Biochemist: The target is a bacterial PD-(D/E)XK nuclease domain-containing protein: MPNNGNNFRHALAEYIRGWGEGLAVEEEKYIGWRFIGTPRKLDIVIMNPQNCRSMAIEAKLQETSGSAFEKLSYALDDCMAAPIPSIIVFSGRYIRDDMKAKLISSGHGIEVGYENGAIADRYELLKQRIYIELGMNYFPFLRP

The starting design is a 63-residue minibinder: SAYNLSVDEQREILRKAVLLWIKWAAANGEKDTDKSYQKFQKILVEKAKREGPEAVVALLRSV

Co-folded model of the target and the binder:
Amino acid sequence: MPNNGNNFRHALAEYIRGWGEGLAVEEEKYIGWRFIGTPRKLDIVIMNPQNCRSMAIEAKLQETSGSAFEKLSYALDDCMAAPIPSIIVFSGRYIRDDMKAKLISSGHGIEVGYENGAIADRYELLKQRIYIELGMNYFPFLRP
Amino acid sequence: SAYNLSVDEQREILRKAVLLWIKWAAANGEKDTDKSYQKFQKILVEKAKREGPEAVVALLRSV
Repeated sequence: MPNNGNNFRHALAEYIRGWGEGLAVEEEKYIGWRFIGTPRKLDIVIMNPQNCRSMAIEAKLQETSGSAFEKLSYALDDCMAAPIPSIIVFSGRYIRDDMKAKLISSGHGIEVGYENGAIADRYELLKQRIYIELGMNYFPFLRP
Repeated sequence: SAYNLSVDEQREILRKAVLLWIKWAAANGEKDTDKSYQKFQKILVEKAKREGPEAVVALLRSV
């Protein structure tokens, strides 16, 4: 039974947990209402216990050509409406280049690799984005 | 100051860095992989060593 989306979300959460940074990582957390009136369930919520900053990740795996653009565009709108800072982490072979560009240029979208049930690429960008949001400096060019 | 960037400023600087990295990767026959991003980051580090980190921040803000 293919539920690769749930597997991708979990693989991503386990990848972040594996950093060993003491971050609190929760999956499938309810935190209020979507703008369309349904309960808001966030795929991943990360909290830095040192400063209480939080962020959310929506995990989107697109491995078919269907309505990928509409789904990712909706995810972007929902990400922007979320009550805490949010990003979309996405993967898949059938994401149009214009949608990737839209996600990336918005500052809310990060592409990762996903193969054999695991995050395939240790994307430095993902770590930088999470660290910055959680108040943990991470620009190499600011370090002598 | 490059050393006093707020979270909001760092978020925007990172967004600009990603946009510039993608253009650089395309121009240099690189794929948008972790390895090519690390190469791009090293270029920024070398620029900061030559010209100071404020030059890198200014470059990224101009994107």

How does it sit?

Structural biologist: Its first helix lies against target Leu125, Ile132 and Phe139, the second runs from target Tyr123 to Phe141, and the third covers Phe141 and Leu142. All structures and outcomes here are computed, not measured. Each mutant comes from the parent, the best design so far.

Biochemist: Binder Ala2 grazes target Leu142. Does Ala2→Val make a better or worse binder?

Structural biologist: A better one, as predicted, and it becomes the parent. Valine packs against Leu142, probably burying more hydrophobic surface.

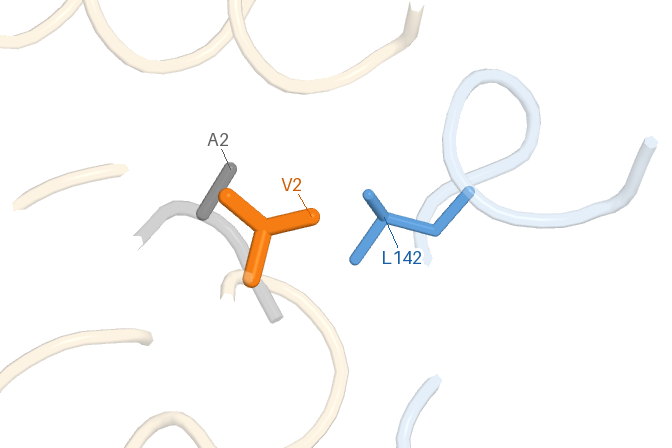
Ala2→Val beside target Leu142, with the old side chain gray, the new orange and target residues blue. Dashes in these pictures mark polar contacts in a single prediction; some don't hold up in repeat predictions, and the text doesn't count them.

Biochemist: I only have budget for improvements. Does Asp32→Leu qualify, at a loop position with no lasting target contact?

Structural biologist: It qualifies; predicted binding rises, and the replacement is kept. Leucine reaches target Ile104, a nonpolar neighbor that likely suits it better than a carboxylate.

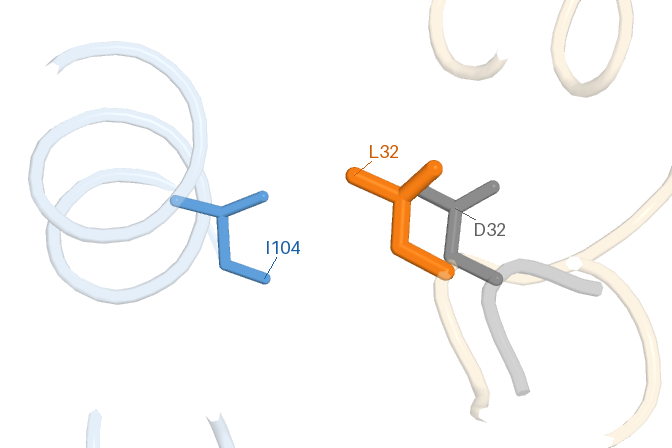
Asp32→Leu beside target Ile104.

Biochemist: Binder Val2 now rests on target Leu142. Is binding lower or higher after Val2→Tyr?

Structural biologist: Lower in the prediction, so valine stays. Tyrosine finds no steady partner, perhaps because its ring is too large here.

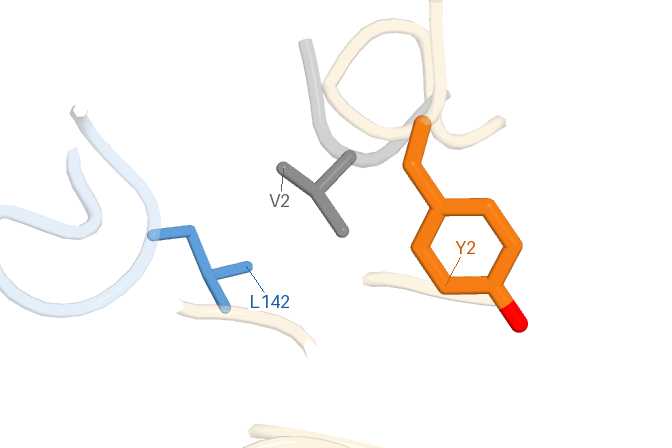
Val2→Tyr beside target Leu142.

Biochemist: Binder Leu32 lies against target Ile104. Is Leu32→Ala better or worse?

Structural biologist: Neither; predicted binding is comparable, and leucine stays. Alanine only brushes Ile104, while binder Trp21 picks up that contact. Removing aspartate may have mattered more than adding bulk.

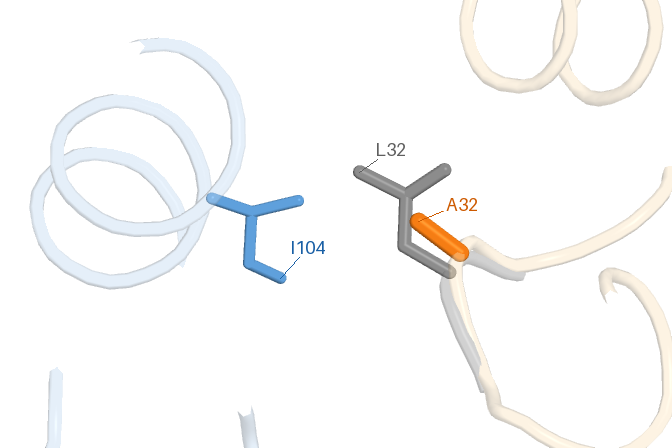
Leu32→Ala beside target Ile104.

Biochemist: Binder Pro53 touches target Leu142. Does Pro53→Leu earn a place?

Structural biologist: No; predicted binding falls sharply, with no reliable pose to interpret. Proline may help shape the start of the third helix.

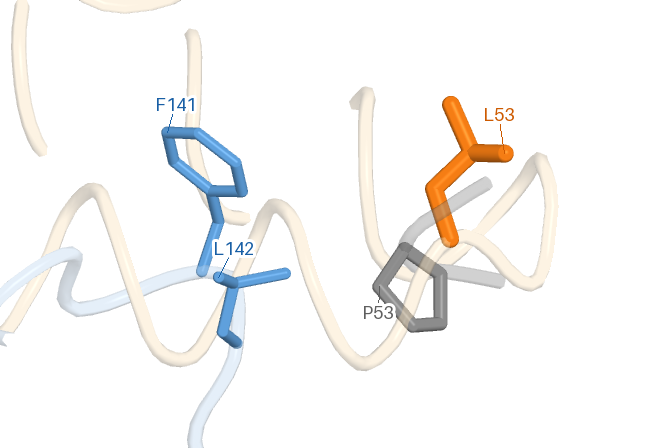
Pro53→Leu overlaid on the parent's pose, near target Phe141 and Leu142.

Biochemist: Binder Ala48 meets target Phe141. Does binding fall or rise with Ala48→Phe?

Structural biologist: Neither, by prediction, so alanine stays. The ring adds target Leu142 and Arg143, but binder Val2 and Tyr3 lose Leu142, which may cancel the gain.

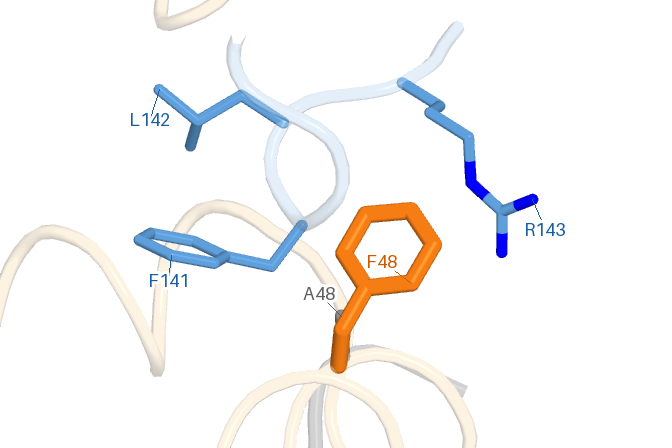
Ala48→Phe with target Phe141, Leu142 and Arg143.

Biochemist: Binder Leu14 contacts target Leu125, Gln128, Arg129, Ile132 and Phe139; Val18 meets target Ile104 and Leu125; Ile22 meets target Ser105. Is Leu14→Arg/Val18→Arg/Ile22→Gly better or worse?

Structural biologist: Far worse in the model, which cannot place it confidently. Burying charges and loosening a helix with glycine could both hurt, but their effects are inseparable here.

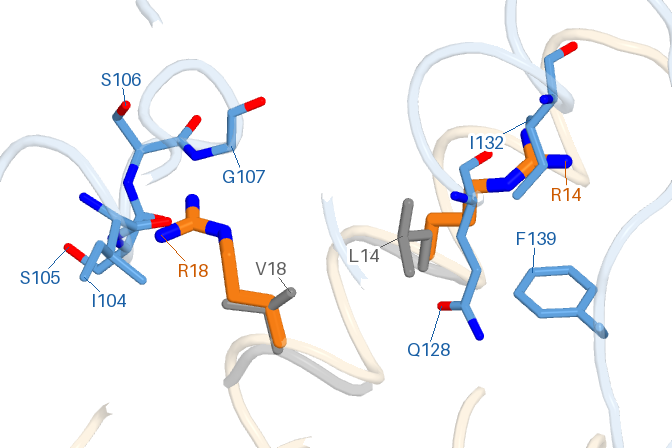
Leu14→Arg/Val18→Arg overlaid on the parent's pose, near target Ile104, Ile132 and Phe139.

Biochemist: Does Leu14→Ser alone, amid those same neighbors, qualify?

Structural biologist: It doesn't; predicted binding drops steeply. Serine hydrogen-bonds to target Gln128 and keeps Phe139, but loses Leu125, Arg129 and Ile132. One polar bond apparently cannot replace leucine's hydrophobic packing.

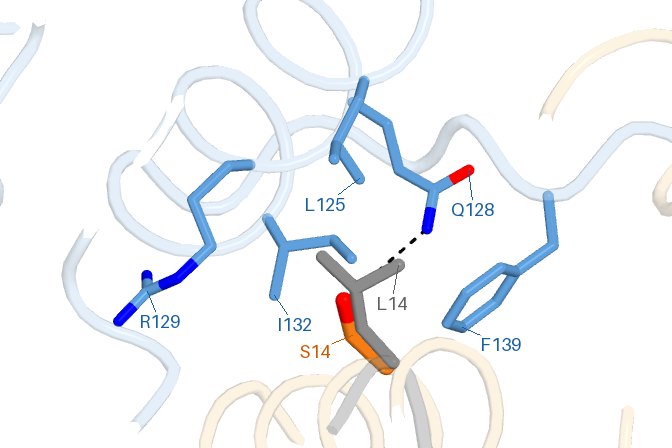
Leu14→Ser among target Leu125, Gln128, Arg129, Ile132 and Phe139.

Biochemist: Binder Leu19 skims target Ser105, and Gln38 touches target Glu124. Binder Tyr37 lies against Glu124, Leu125 and Gln128, hydrogen-bonding to the last. Is binding lower or higher after Leu19→Gln/Tyr37→Arg/Gln38→His?

Structural biologist: Lower, as computed. Gln19 has no stable partner, Arg37 keeps only target Leu125, and His38 meets target Tyr123. Losing the tyrosine's ring and hydrogen bond is a plausible cause, though not isolated.

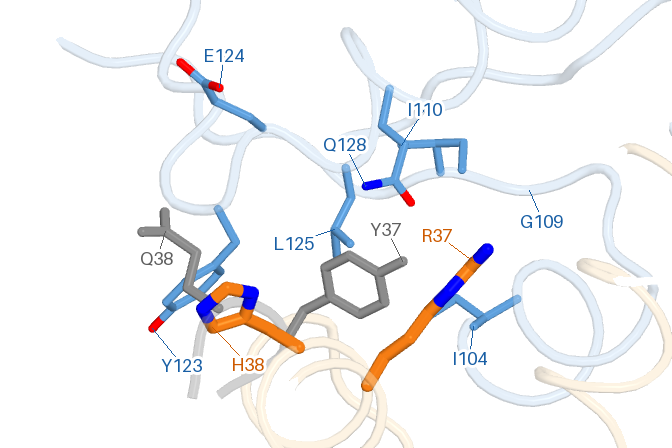
Tyr37→Arg/Gln38→His with target Tyr123, Glu124, Leu125 and Gln128.

Biochemist: Binder Asp34 sits against target Tyr123 and Glu124, hydrogen-bonding to the backbone of Glu124 and Leu125. Is Asp34→Lys better or worse?

Structural biologist: Predicted to be far worse, with no dependable pose. Aspartate probably caps the start of a target helix by accepting bonds from exposed backbone amides, which lysine's side chain cannot do.

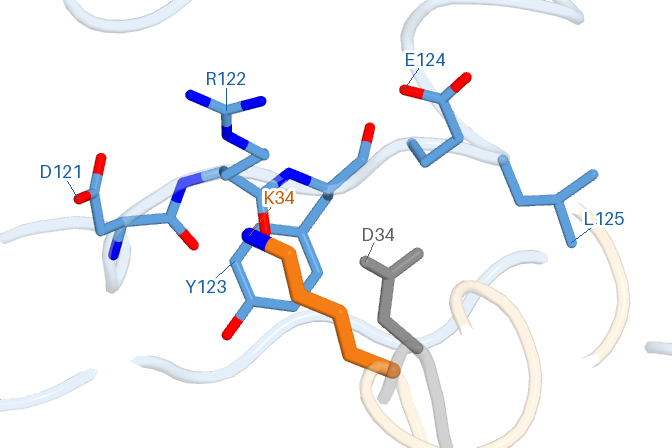
Asp34→Lys overlaid on the parent's pose, near target Tyr123, Glu124 and Leu125.

Biochemist: Is Val18→Trp/Leu32→Val/Asp34→Tyr worth funding? It replaces that aspartate and two residues touching target Ile104.

Structural biologist: No; expected binding is much weaker. Trp18 reaches target Ile104, Ile110 and Arg129, Val32 hardly meets Ile104, and Tyr34 bonds to the backbone of target Glu111 and Val112 instead. Binder Leu14 loses Leu125 and Gln128, suggesting the combination disturbs the central packing.

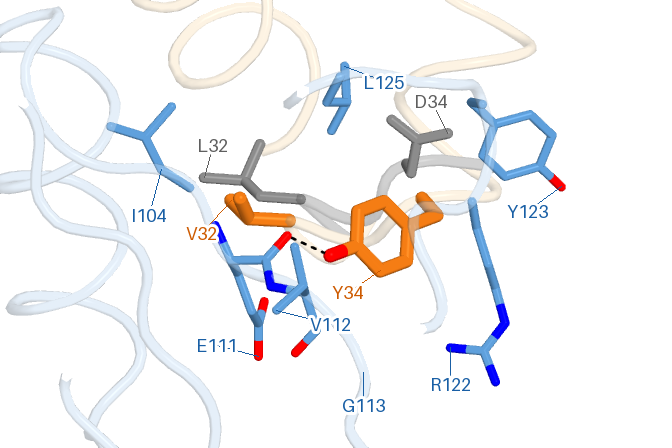
Leu32→Val/Asp34→Tyr with target Ile104, Glu111, Val112 and Tyr123.

Biochemist: Binder Arg11 forms a salt bridge with target Glu133 but sits near target Arg53 and Arg129. Is binding lower or higher after Arg11→Tyr?

Structural biologist: Much lower, by prediction. Tyrosine leans on Arg129, but the bridge is gone. That attraction seemingly outweighs the repulsion between the arginines.

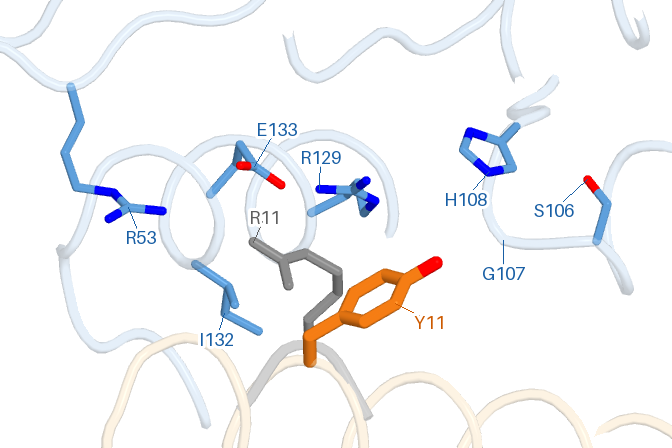
Arg11→Tyr with target Arg53, Arg129 and Glu133.

Biochemist: Binder Gln10 contacts target Ile132 and Phe139 and hydrogen-bonds to Asn137. Is Gln10→Ala/Asp34→Ile/Pro53→Leu, which also replaces the backbone-binding aspartate and the proline on target Leu142, better or worse?

Structural biologist: Far worse as modelled, and its placement is uncertain. Pro53→Leu is very damaging alone, so this says little about the other replacements.

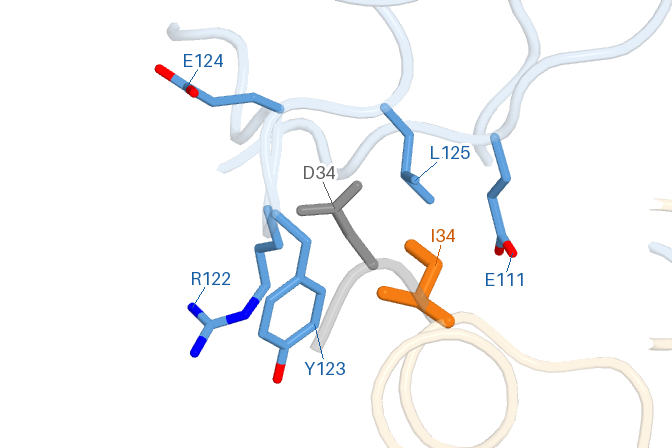
Asp34→Ile with target Tyr123, Glu124 and Leu125.

Biochemist: Does Asp34→Trp alone, at that backbone-binding position, make the budget?

Structural biologist: It doesn't; computed binding plunges. Tryptophan lies against target Arg122 and Tyr123, with a backbone hydrogen bond to Tyr123, but the bonds to Glu124 and Leu125 disappear. Bulk appears to be no substitute for the cap.

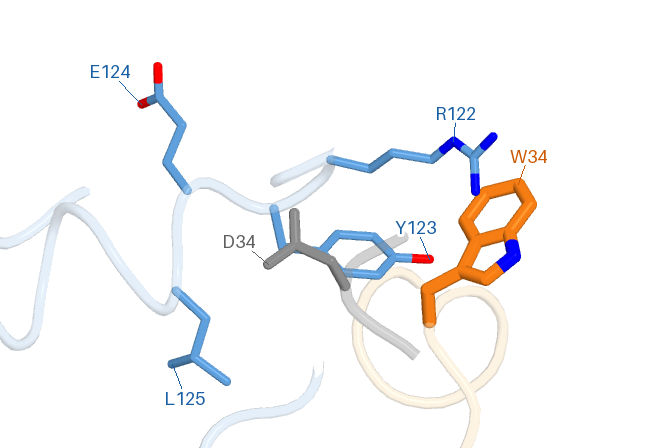
Asp34→Trp with target Arg122, Tyr123, Glu124 and Leu125.

Biochemist: Binder Gln10 bonds to target Asn137 and Tyr37 to target Gln128, while Arg15 has no consistent partner. Is binding lower or higher after Gln10→Asn/Arg15→Asp/Tyr37→Trp?

Structural biologist: Higher in the prediction, and all three carry forward. Asn10 keeps target Ile132 and Phe139 but loses the Asn137 bond, Asp15 forms a salt bridge with target Arg129, and Trp37 preserves tyrosine's contacts. Binder Arg11 also no longer crowds Arg129. Better charge matching may explain the gain, though no replacement can be credited alone.

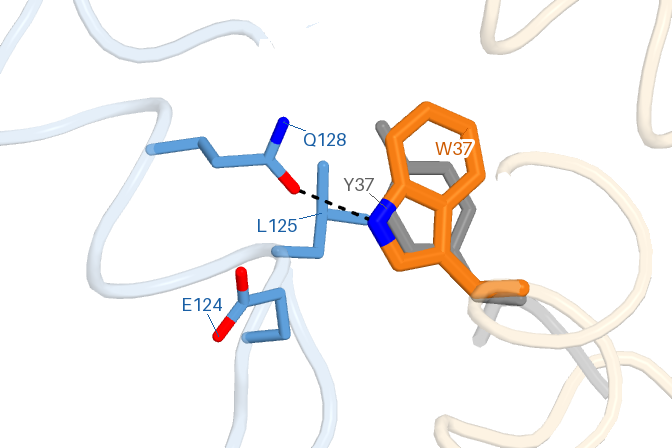
Tyr37→Trp with target Glu124, Leu125 and Gln128.

Biochemist: Binder Ile22 rests on target Ser105. Does Ile22→Val help or hurt?

Structural biologist: Neither; modelled binding is comparable, and isoleucine stays. Valine only grazes target Ile104 and Ser105, suggesting the extra carbon contributes little.

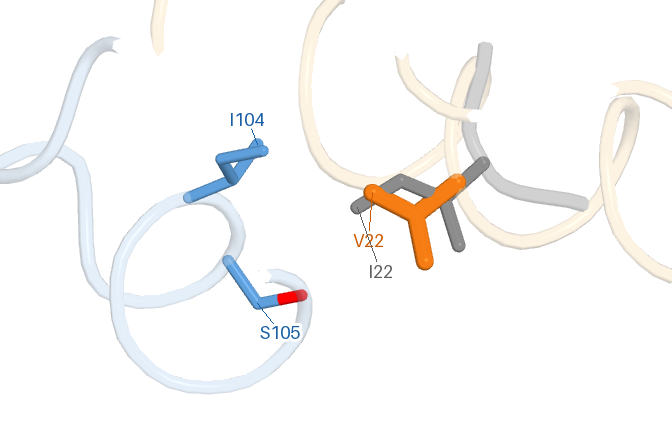
Ile22→Val beside target Ile104 and Ser105.

Biochemist: Binder Asp34 still holds the backbone of target Glu124 and Leu125. Does Asp34→Glu qualify?

Structural biologist: It doesn't; predicted binding is flat, so aspartate remains. Glutamate makes the same hydrogen bonds, implying that the carboxylate matters more than side-chain length.

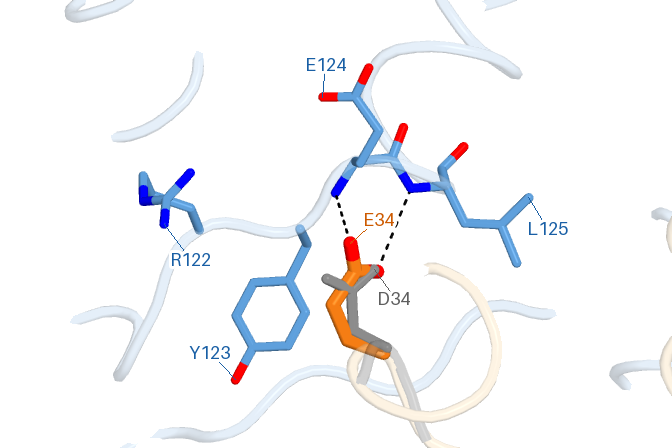
Asp34→Glu with target Tyr123, Glu124 and Leu125.

Biochemist: Binder Tyr3 leans on target Leu142. Is binding lower or higher after Tyr3→Leu?

Structural biologist: Essentially the same, as computed, and tyrosine stays. Leucine also covers Leu142, so an aromatic ring seems unnecessary.

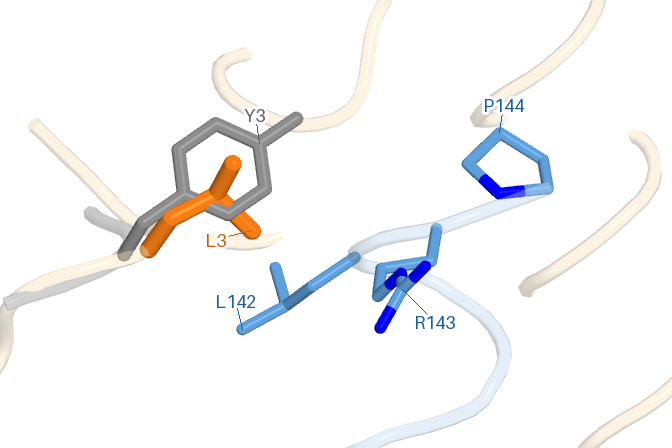
Tyr3→Leu with target Leu142, Arg143 and Pro144.

Biochemist: Binder Gln41 hydrogen-bonds to target Gln128 and touches Pro140. Is Gln41→Leu better or worse?

Structural biologist: Neither, by prediction, so the parent stands. Leucine keeps Pro140 and trades the hydrogen bond for packing against target Phe141, apparently an even exchange.

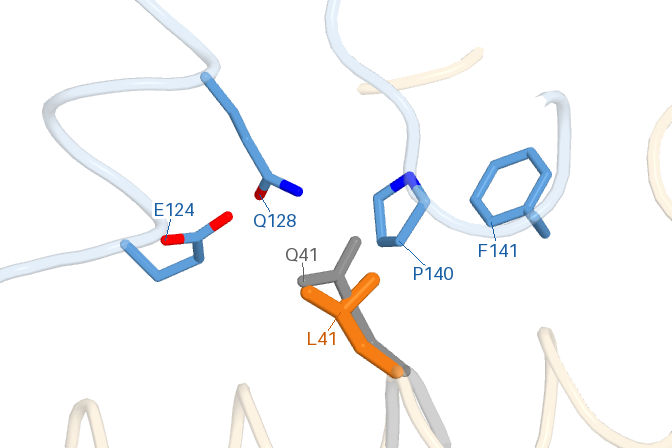
Gln41→Leu with target Gln128, Pro140 and Phe141.

Biochemist: Which design is best overall?

Structural biologist: The one carrying Ala2→Val/Gln10→Asn/Arg15→Asp/Asp32→Leu/Tyr37→Trp. It is predicted to bind far better than the start, with a confidently modelled interface.

Its sequence is: SVYNLSVDENREILDKAVLLWIKWAAANGEKLTDKSWQKFQKILVEKAKREGPEAVVALLRSV

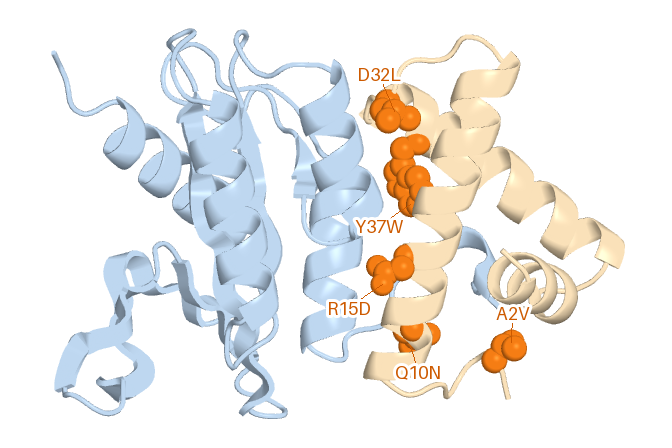
The final complex, with the target pale blue, the binder pale orange and side chains differing from the start as orange spheres.

Biochemist: What does this target want from a binder?

Structural biologist: The predictions favor a hydrophobic center, with binder Leu14 against target Leu125, Ile132 and Phe139, and an aromatic residue at 37 that can hydrogen-bond to target Gln128. Around it, they favor a carboxylate at 34 for the target backbone, Arg11 for target Glu133, and possibly an acid at 15 for target Arg129. At the edges, they prefer valine at 2, leucine or alanine at 32, and proline at 53, while binder positions 3, 22, 41 and 48 tolerate the replacements tried.

They argue against shrinking Leu14 to a polar residue, putting charges on the first helix's hydrophobic face, placing a large ring at 2, or giving up the carboxylate at 34 or the salt bridge at 11 for bulk.